Side-chain swaps in a nanobody against RsbS

Our target is RsbS from Gammaproteobacteria, a negative regulator of sigma-B. The site we are considering combines helices and loops, and offers hydrophobic side chains, positive charges and exposed backbone.

Target sequence: MEQAIPINRLKQALIVSFQVDLSLSLLATFEMTLLSRLSEEGIKGVLIDLSGLKTCGCDELMGLLALAKAVEMMGRHCVFVGLRPGLVMGMLDVGMDTSEMVSVASLEQGMELL

Starting nanobody (VHH) sequence: QLQLVETGGGLVKPGGSLRLSCVVSGFPSDDDSLAWVRQAPGKELEWVSDIDTGSGTAYYADSVKGRFTISTDNAKNTLYLQMSSLKPEDTAVYYCARLDIPRYRVHLYWGQGTQVTVSS

Predicted structure:
Amino acid sequence: MEQAIPINRLKQALIVSFQVDLSLSLLATFEMTLLSRLSEEGIKGVLIDLSGLKTCGCDELMGLLALAKAVEMMGRHCVFVGLRPGLVMGMLDVGMDTSEMVSVASLEQGMELL
Amino acid sequence: QLQLVETGGGLVKPGGSLRLSCVVSGFPSDDDSLAWVRQAPGKELEWVSDIDTGSGTAYYADSVKGRFTISTDNAKNTLYLQMSSLKPEDTAVYYCARLDIPRYRVHLYWGQGTQVTVSS
Repeated sequence: MEQAIPINRLKQALIVSFQVDLSLSLLATFEMTLLSRLSEEGIKGVLIDLSGLKTCGCDELMGLLALAKAVEMMGRHCVFVGLRPGLVMGMLDVGMDTSEMVSVASLEQGMELL
Repeated sequence: QLQLVETGGGLVKPGGSLRLSCVVSGFPSDDDSLAWVRQAPGKELEWVSDIDTGSGTAYYADSVKGRFTISTDNAKNTLYLQMSSLKPEDTAVYYCARLDIPRYRVHLYWGQGTQVTVSS
């Protein structure tokens, strides 16, 4: 059984930190919960902290991008935090256009964007 | 004009040690991560190690953990990779890389690489 990913609220933001390897099933469960939480009054977006991830599979990386698009379609912001070079290398290897991602180095910078 | 220049490669016997250096020049950024990647003959690029320039936190691939140490010298704008207990499978061209996030967009830059050969 895969662990649920906790979603914490700070002011106008939902904050999520991935501390384990991603899987498609984990992302699907998380997406349902996240989209529900984004409907809460006063929420402007989500900060997704990826600093705990070393690497990630191709399908999971595409899943993260799809999640960000879903958040934007709800009229909320999706900001990635703490991308590490190994993840970016994986994204480039699978031909992802990383220019579609909004990214910052820290949660503080992410909060300032929202 | 971000530039990365690797030096310190060479021929070394198994079990030996080598230190790679990378001088990082260009416009500074507080959000940089610096990294070493390598490409063995006939293989894909492999992530080796990275360091967060702000916190100093270092990360390693399982294949090199305990044998390699990444570090920086901010006064010299230099990234290092101290390699020990070298094995023939560590033979590769080693590249210095910089992850930069100008205007909230991800850019990854590479140097030209330095050859490391581990052979009897």

Nothing here comes from a binding experiment: every structure and outcome is predicted. Residues are numbered sequentially along each chain, without an antibody scheme. Swaps are always in the binder, and each mutant is made from, and compared with, the best design so far, which we call the baseline.

1. Q: Leu99, in the binder's CDR3 loop, rests against target Arg84, Pro85 and Val88. Can Leu99 to Ile be regarded as beneficial for engaging the target? A: No, it is predicted to be detrimental, and leucine stays. The mutant cannot be placed reliably on RsbS. Isoleucine is the same size but branches closer to the backbone, so shape probably matters here.

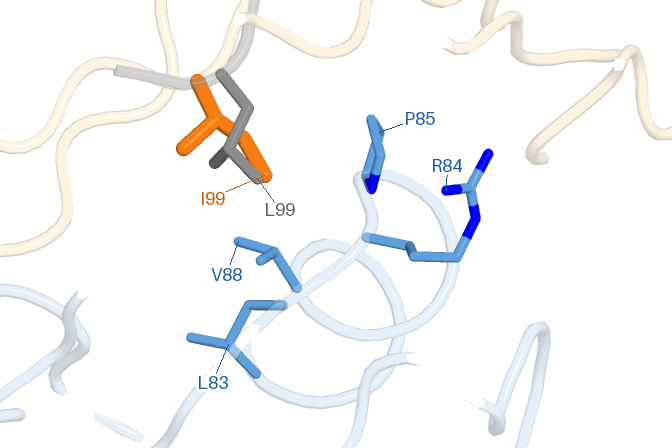
Leu99 to Ile, with the old side chain gray, the new one orange, and target Leu83, Arg84, Pro85 and Val88 blue. Dashes in these pictures mark polar contacts in a single prediction; the discussion ignores those that don't recur across predictions.

2. Q: Val106 in CDR3 touches target Val88 and Thr98. Is this binder improved by Val106 to Pro? A: The prediction says so, and this becomes the baseline. Proline meets target Leu83 and Thr98, with a backbone hydrogen bond to the latter, while binder Arg105 gains contact with target Val102. The ring may favor a useful loop shape in this particular sequence.

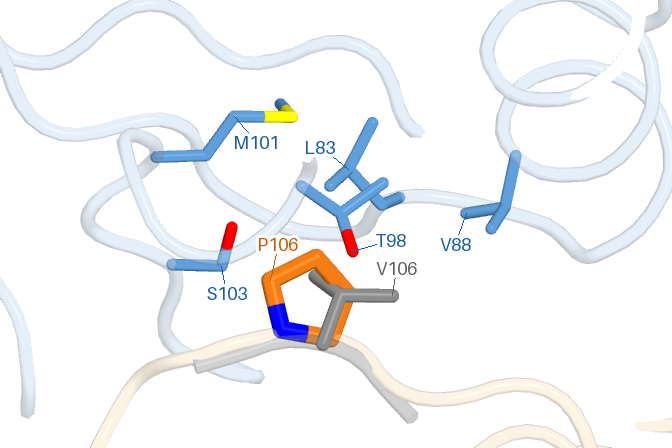
Val106 to Pro among target Leu83, Val88, Thr98, Met101 and Ser103.

3. Q: Arg105 in CDR3 lies along target Ser99, Met101 and Val102, hydrogen bonding to the backbone of the first two. Does Arg105 to Asn leave the target bound more firmly than the baseline does? A: No, less firmly in the model, so arginine stays. Asparagine touches target Thr98 and Ser99, hydrogen bonds to Thr98 and pairs backbones with Met101. Binder Arg103 takes over target Ser103 and Leu113 from binder Tyr104, which trades target Val104 for Val102. The loop seems to slip into a poorer register despite its new bonds.

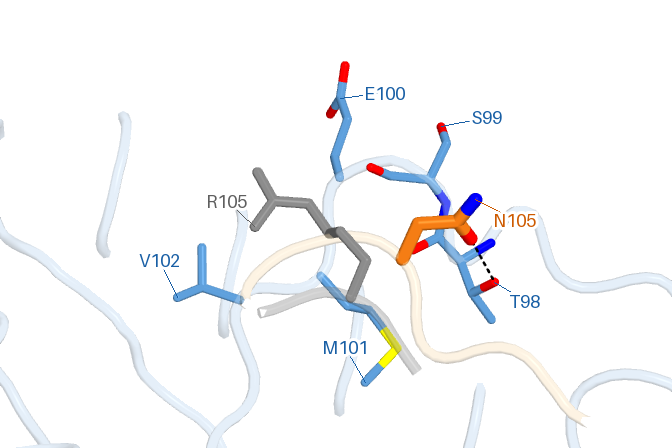
Arg105 to Asn beside the target stretch from Thr98 through Val102.

4. Q: In the baseline, Arg103 of CDR3 has no lasting contact with RsbS. Can Arg103 to Asn be considered beneficial? A: No, it is computed to be inconsequential, and the baseline stands. Asparagine finds no steady partner either, which suggests that neither side chain contributes much.

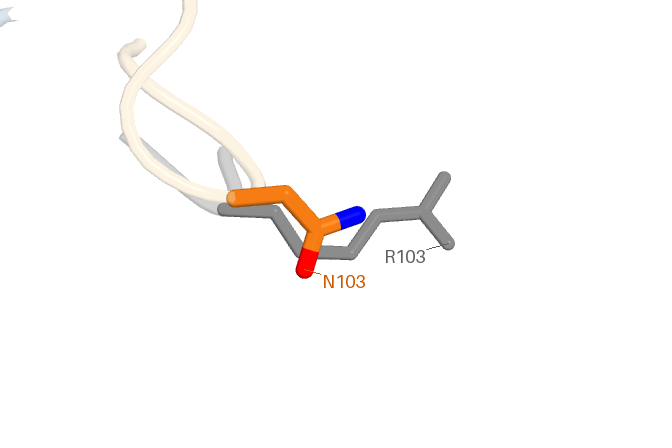
Arg103 to Asn, with no target residue near enough to draw.

5. Q: With Pro106 in the binder, Leu99 still sits against target Arg84, Pro85 and Val88. Is this version improved by Leu99 to Ile? A: It appears not; predicted binding worsens greatly, and we drop the swap. No dependable binding arrangement emerges. The preference for leucine's shape seems to hold with either residue at position 106.

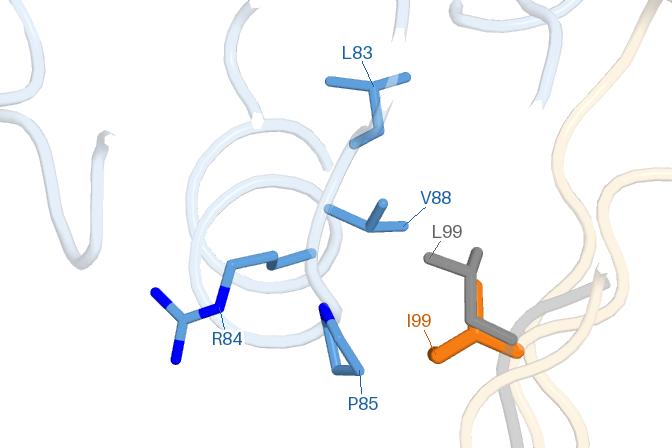
Leu99 to Ile near target Leu83, Arg84, Pro85 and Val88.

6. Q: Ala35 in CDR1 touches target Pro85, while binder Arg105 holds target Ser99, Met101 and Val102. I wonder, do Ala35 to Leu and Arg105 to Val together give a firmer grip? A: No, the predicted grip is far weaker, and neither is kept. The mutant's placement is uncertain. Leucine could crowd target Pro85, and valine cannot make arginine's side-chain hydrogen bonds, but we cannot separate their effects.

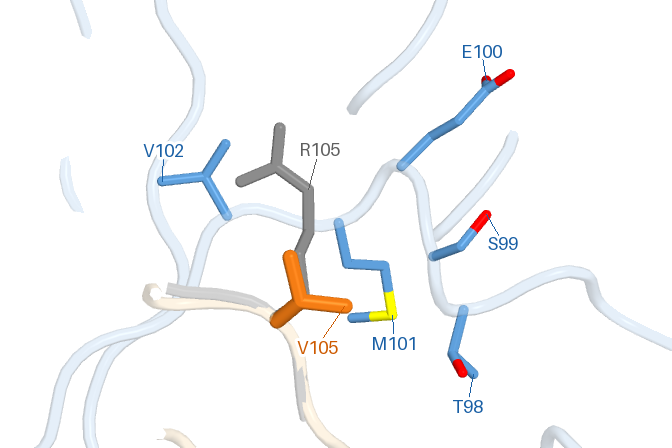
Arg105 to Val beside the target stretch from Thr98 through Val102.

7. Q: Leu108 in CDR3 covers Val88, Met89 and Leu92 on a target helix. Can Leu108 to Val be regarded as helpful? A: No, it is predicted to be severely detrimental, so leucine remains. There is no trustworthy complex to inspect. Valine is also hydrophobic, but it is probably too short to cover this patch.

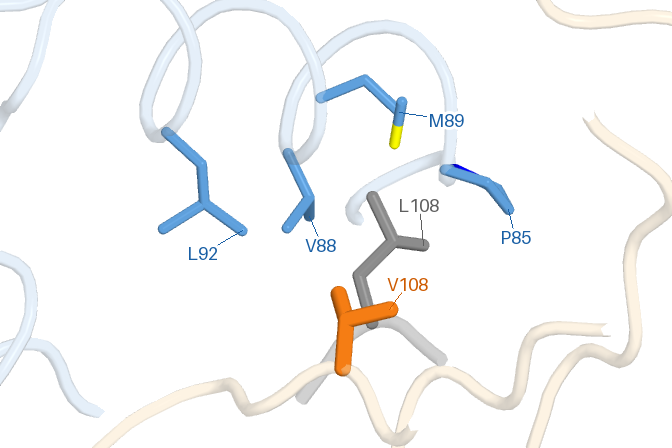
Leu108 to Val facing target Pro85, Val88, Met89 and Leu92.

8. Q: Consider binder Leu99, nestled against target Arg84, Pro85 and Val88. Is the design improved by Leu99 to Gln? A: It appears not; modelled binding worsens sharply, and the baseline holds. The nanobody finds no convincing position. Glutamine likely buries a polar amide without suitable partners. Taken with isoleucine, this suggests a need for both leucine's shape and its nonpolar character.

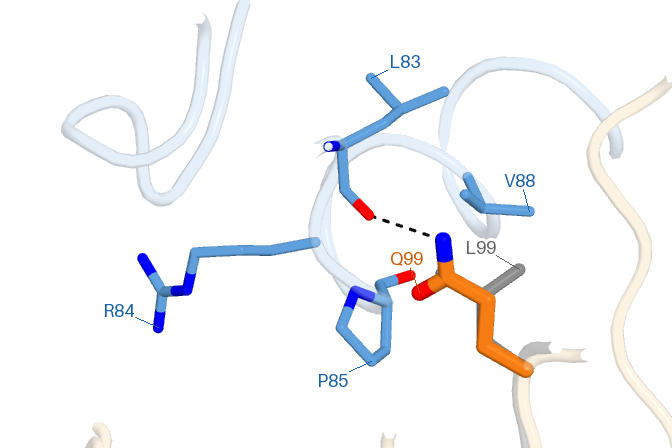
Leu99 to Gln near target Leu83, Arg84, Pro85 and Val88.

9. Q: Asp31 in CDR1 leans on target Ala105. What do you think: does Asp31 to Glu leave the target bound more firmly? A: No, about as firmly by prediction, so we keep aspartate. Glutamate retains that contact and hydrogen bonds to target Gln109, as aspartate does in the starting design. The cost of ordering a longer side chain may offset the bond.

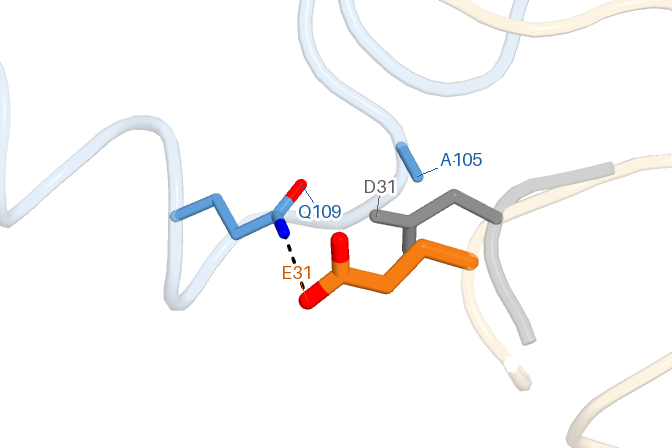
Asp31 to Glu beside target Ala105 and Gln109.

10. Q: Asp50 in CDR2 forms a salt bridge with target Arg84 and touches target Pro85. Can Asp50 to Tyr be regarded as beneficial for engagement? A: No, the computed effect is strongly detrimental, and aspartate stays. The mutant's contacts cannot be assigned with confidence. Tyrosine removes the negative charge and adds a bulky ring, and either could be responsible.

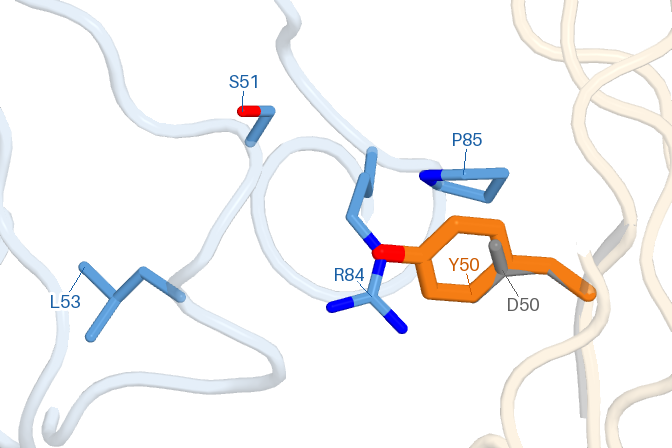
Asp50 to Tyr, laid onto the earlier design's pose, with target Ser51, Leu53, Arg84 and Pro85.

11. Q: Tyr104 in CDR3 pairs backbones with target Ser103 and touches target Val104 and Leu113; binder Pro106 meets target Leu83 and Thr98. Is the binder improved by Tyr104 to Gly with Pro106 to Ala? A: It appears not; predicted binding worsens, and both are set aside. No clear docking results. Losing both rings may reduce packing and loosen the loop, though neither swap is tested alone.

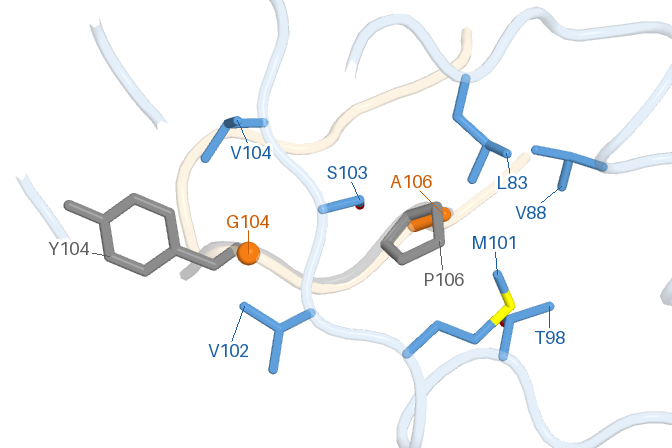
Tyr104 to Gly and Pro106 to Ala, with target residues including Leu83, Thr98, Ser103 and Val104.

12. Q: Again binder Tyr104 lies by target Ser103, Val104 and Leu113, and binder Pro106 by target Leu83 and Thr98. Do Tyr104 to Pro and Pro106 to Ala hold RsbS more firmly? A: No, far less firmly in the prediction, so the baseline is unchanged. The binding geometry is unresolved. Proline has no backbone NH and restricts the chain, which could spoil the pairing with target Ser103, although the alanine may contribute.

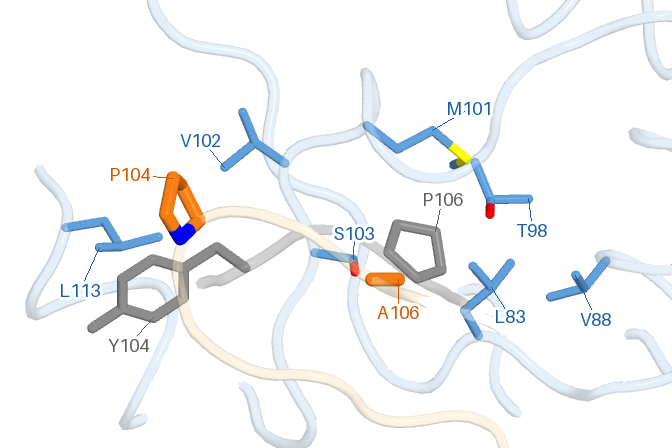
Tyr104 to Pro and Pro106 to Ala, with target residues including Leu83, Thr98, Ser103 and Leu113.

13. Q: Neither Pro28 in CDR1 nor Asp100 in CDR3 touches RsbS consistently. Can Pro28 to Leu with Asp100 to Thr be considered beneficial? A: Yes, the pair is predicted to be beneficial, and both enter the baseline. The new residues make no lasting target contact either, so contacts do not explain the gain. An effect on loop shape is possible, but neither swap can be credited alone.

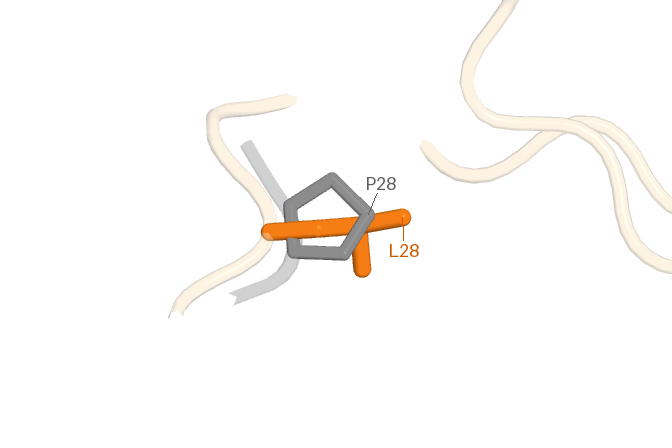
Pro28 to Leu, with no target residue close enough to show.

14. Q: Ser33 in CDR1 abuts target Pro85, and binder Tyr104 still engages target Ser103, Val104 and Leu113. Is this binder improved by Ser33 to Leu with Tyr104 to Val? A: It appears not; expected binding is much worse, and we keep neither. The model cannot seat the mutant reliably. Leucine may be too large beside target Pro85, valine may be too small to replace the aromatic ring, or both.

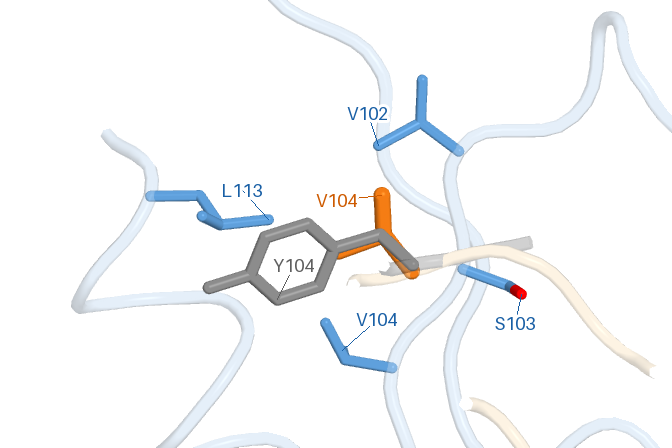
Tyr104 to Val beside target Val102, Ser103, Val104 and Leu113.

15. Q: Stay with binder Ser33 and its neighbor, target Pro85. I'm curious whether Ser33 to Ala leaves the target bound more firmly. A: No, about as firmly in the model, and serine stays. Alanine keeps the contact, and binder Asp52 gains a salt bridge to target Arg84 without evident benefit. Small size may matter more here than the hydroxyl.

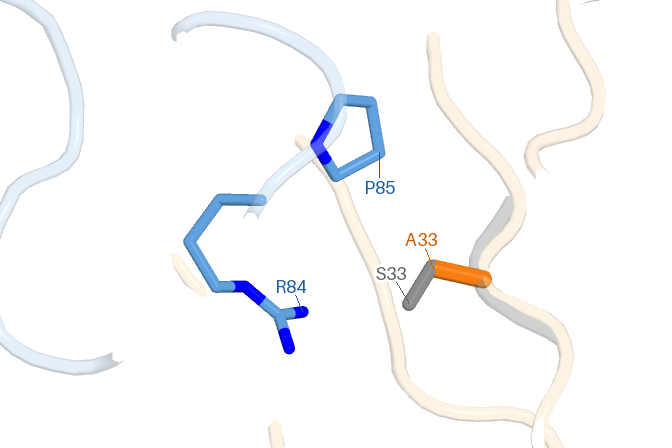
Ser33 to Ala beside target Arg84 and Pro85.

16. Q: Binder Asp50 pairs its charge with target Arg84 and rests on target Pro85. Can Asp50 to Thr be regarded as an advantage? A: No, it is predicted to be highly detrimental, and we discard it. No credible complex forms in the model. Since compact threonine and bulky tyrosine both fare badly, the lost salt bridge is the likely common cause.

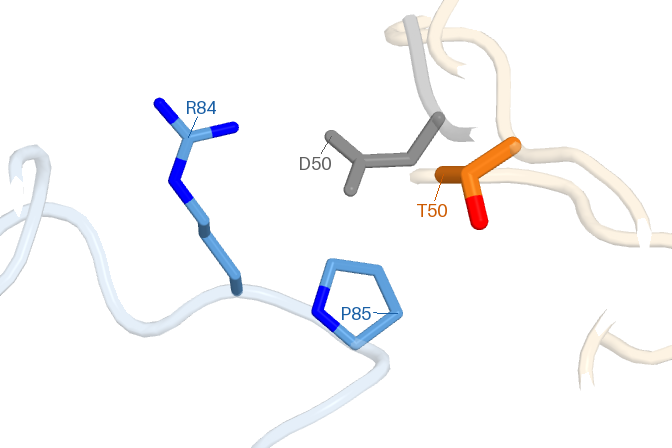
Asp50 to Thr beside target Arg84 and Pro85.

17. Q: In the present baseline, binder Pro106 touches target Leu83 and Met101. Is the design improved by Pro106 to Val, which restores the starting residue? A: It appears so; predicted binding improves, and valine joins the baseline. It contacts target Leu83, Val88 and Thr98, a largely nonpolar surface suited to its methyl groups. This reverses the preference in mutant 2. Binder Leu28 and Thr100 have arrived since then, and may change how the loop sits.

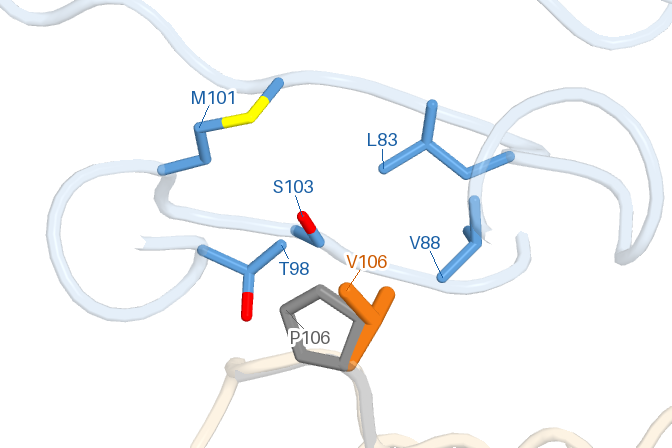
Pro106 to Val among target Leu83, Val88, Thr98, Met101 and Ser103.

18. Q: Binder Asp31 now touches target Ala105 and hydrogen bonds to target Gln109. Would you expect Asp31 to Ile to leave the target bound more firmly? A: No, less firmly by prediction, so aspartate remains. Isoleucine still meets target Ala105 but cannot make the hydrogen bond, and binder Leu45 loses contact with target Met89. Since glutamate is tolerated, this position probably prefers a polar, perhaps acidic, side chain.

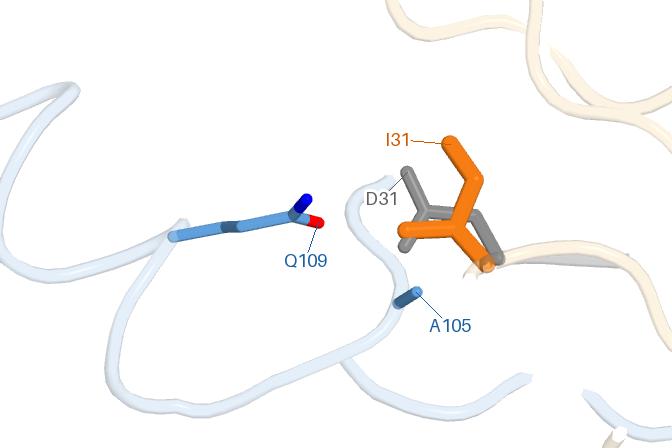
Asp31 to Ile beside target Ala105 and Gln109.

The best design overall is mutant 17: QLQLVETGGGLVKPGGSLRLSCVVSGFLSDDDSLAWVRQAPGKELEWVSDIDTGSGTAYYADSVKGRFTISTDNAKNTLYLQMSSLKPEDTAVYYCARLTIPRYRVHLYWGQGTQVTVSS

It differs from the start only by Pro28 to Leu and Asp100 to Thr, because position 106 is valine again. Its predicted binding is far better than the starting design's, and its interface is modelled with moderate confidence.

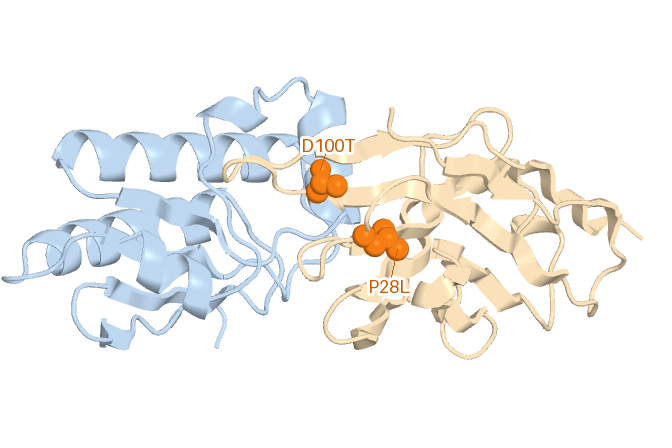
The whole final complex, with the target pale blue, the binder pale orange and the side chains that differ from the start as orange spheres.

So what does RsbS want from a binder? Around target Arg84 and Pro85, the predictions favor a negatively charged aspartate at binder position 50 and leucine at 99. Small residues seem to suit 33 and 35, though larger ones are tested only alongside other swaps. Target Val88, Met89 and Leu92 appear to call for the hydrophobic reach of binder Leu108. The framework adds contacts that no swap tests: Val37 and Leu45 meet target Met89, Trp47 meets target Lys54 and Gly86, and Asp62 forms a salt bridge with target Lys54.

Along the target's stretch from Thr98 through Ala105, the predictions favor binder Arg105 for hydrogen bonds to the backbone, an acidic residue at 31 near target Gln109, and probably an aromatic Tyr104, whose backbone pairs with target Ser103. They also favor binder Leu28 and Thr100 together, despite the lack of steady contact, and in their company valine over proline at 106. They argue against removing the charge at 50, putting isoleucine or glutamine at 99, shortening 105 or 108, and making 31 hydrophobic.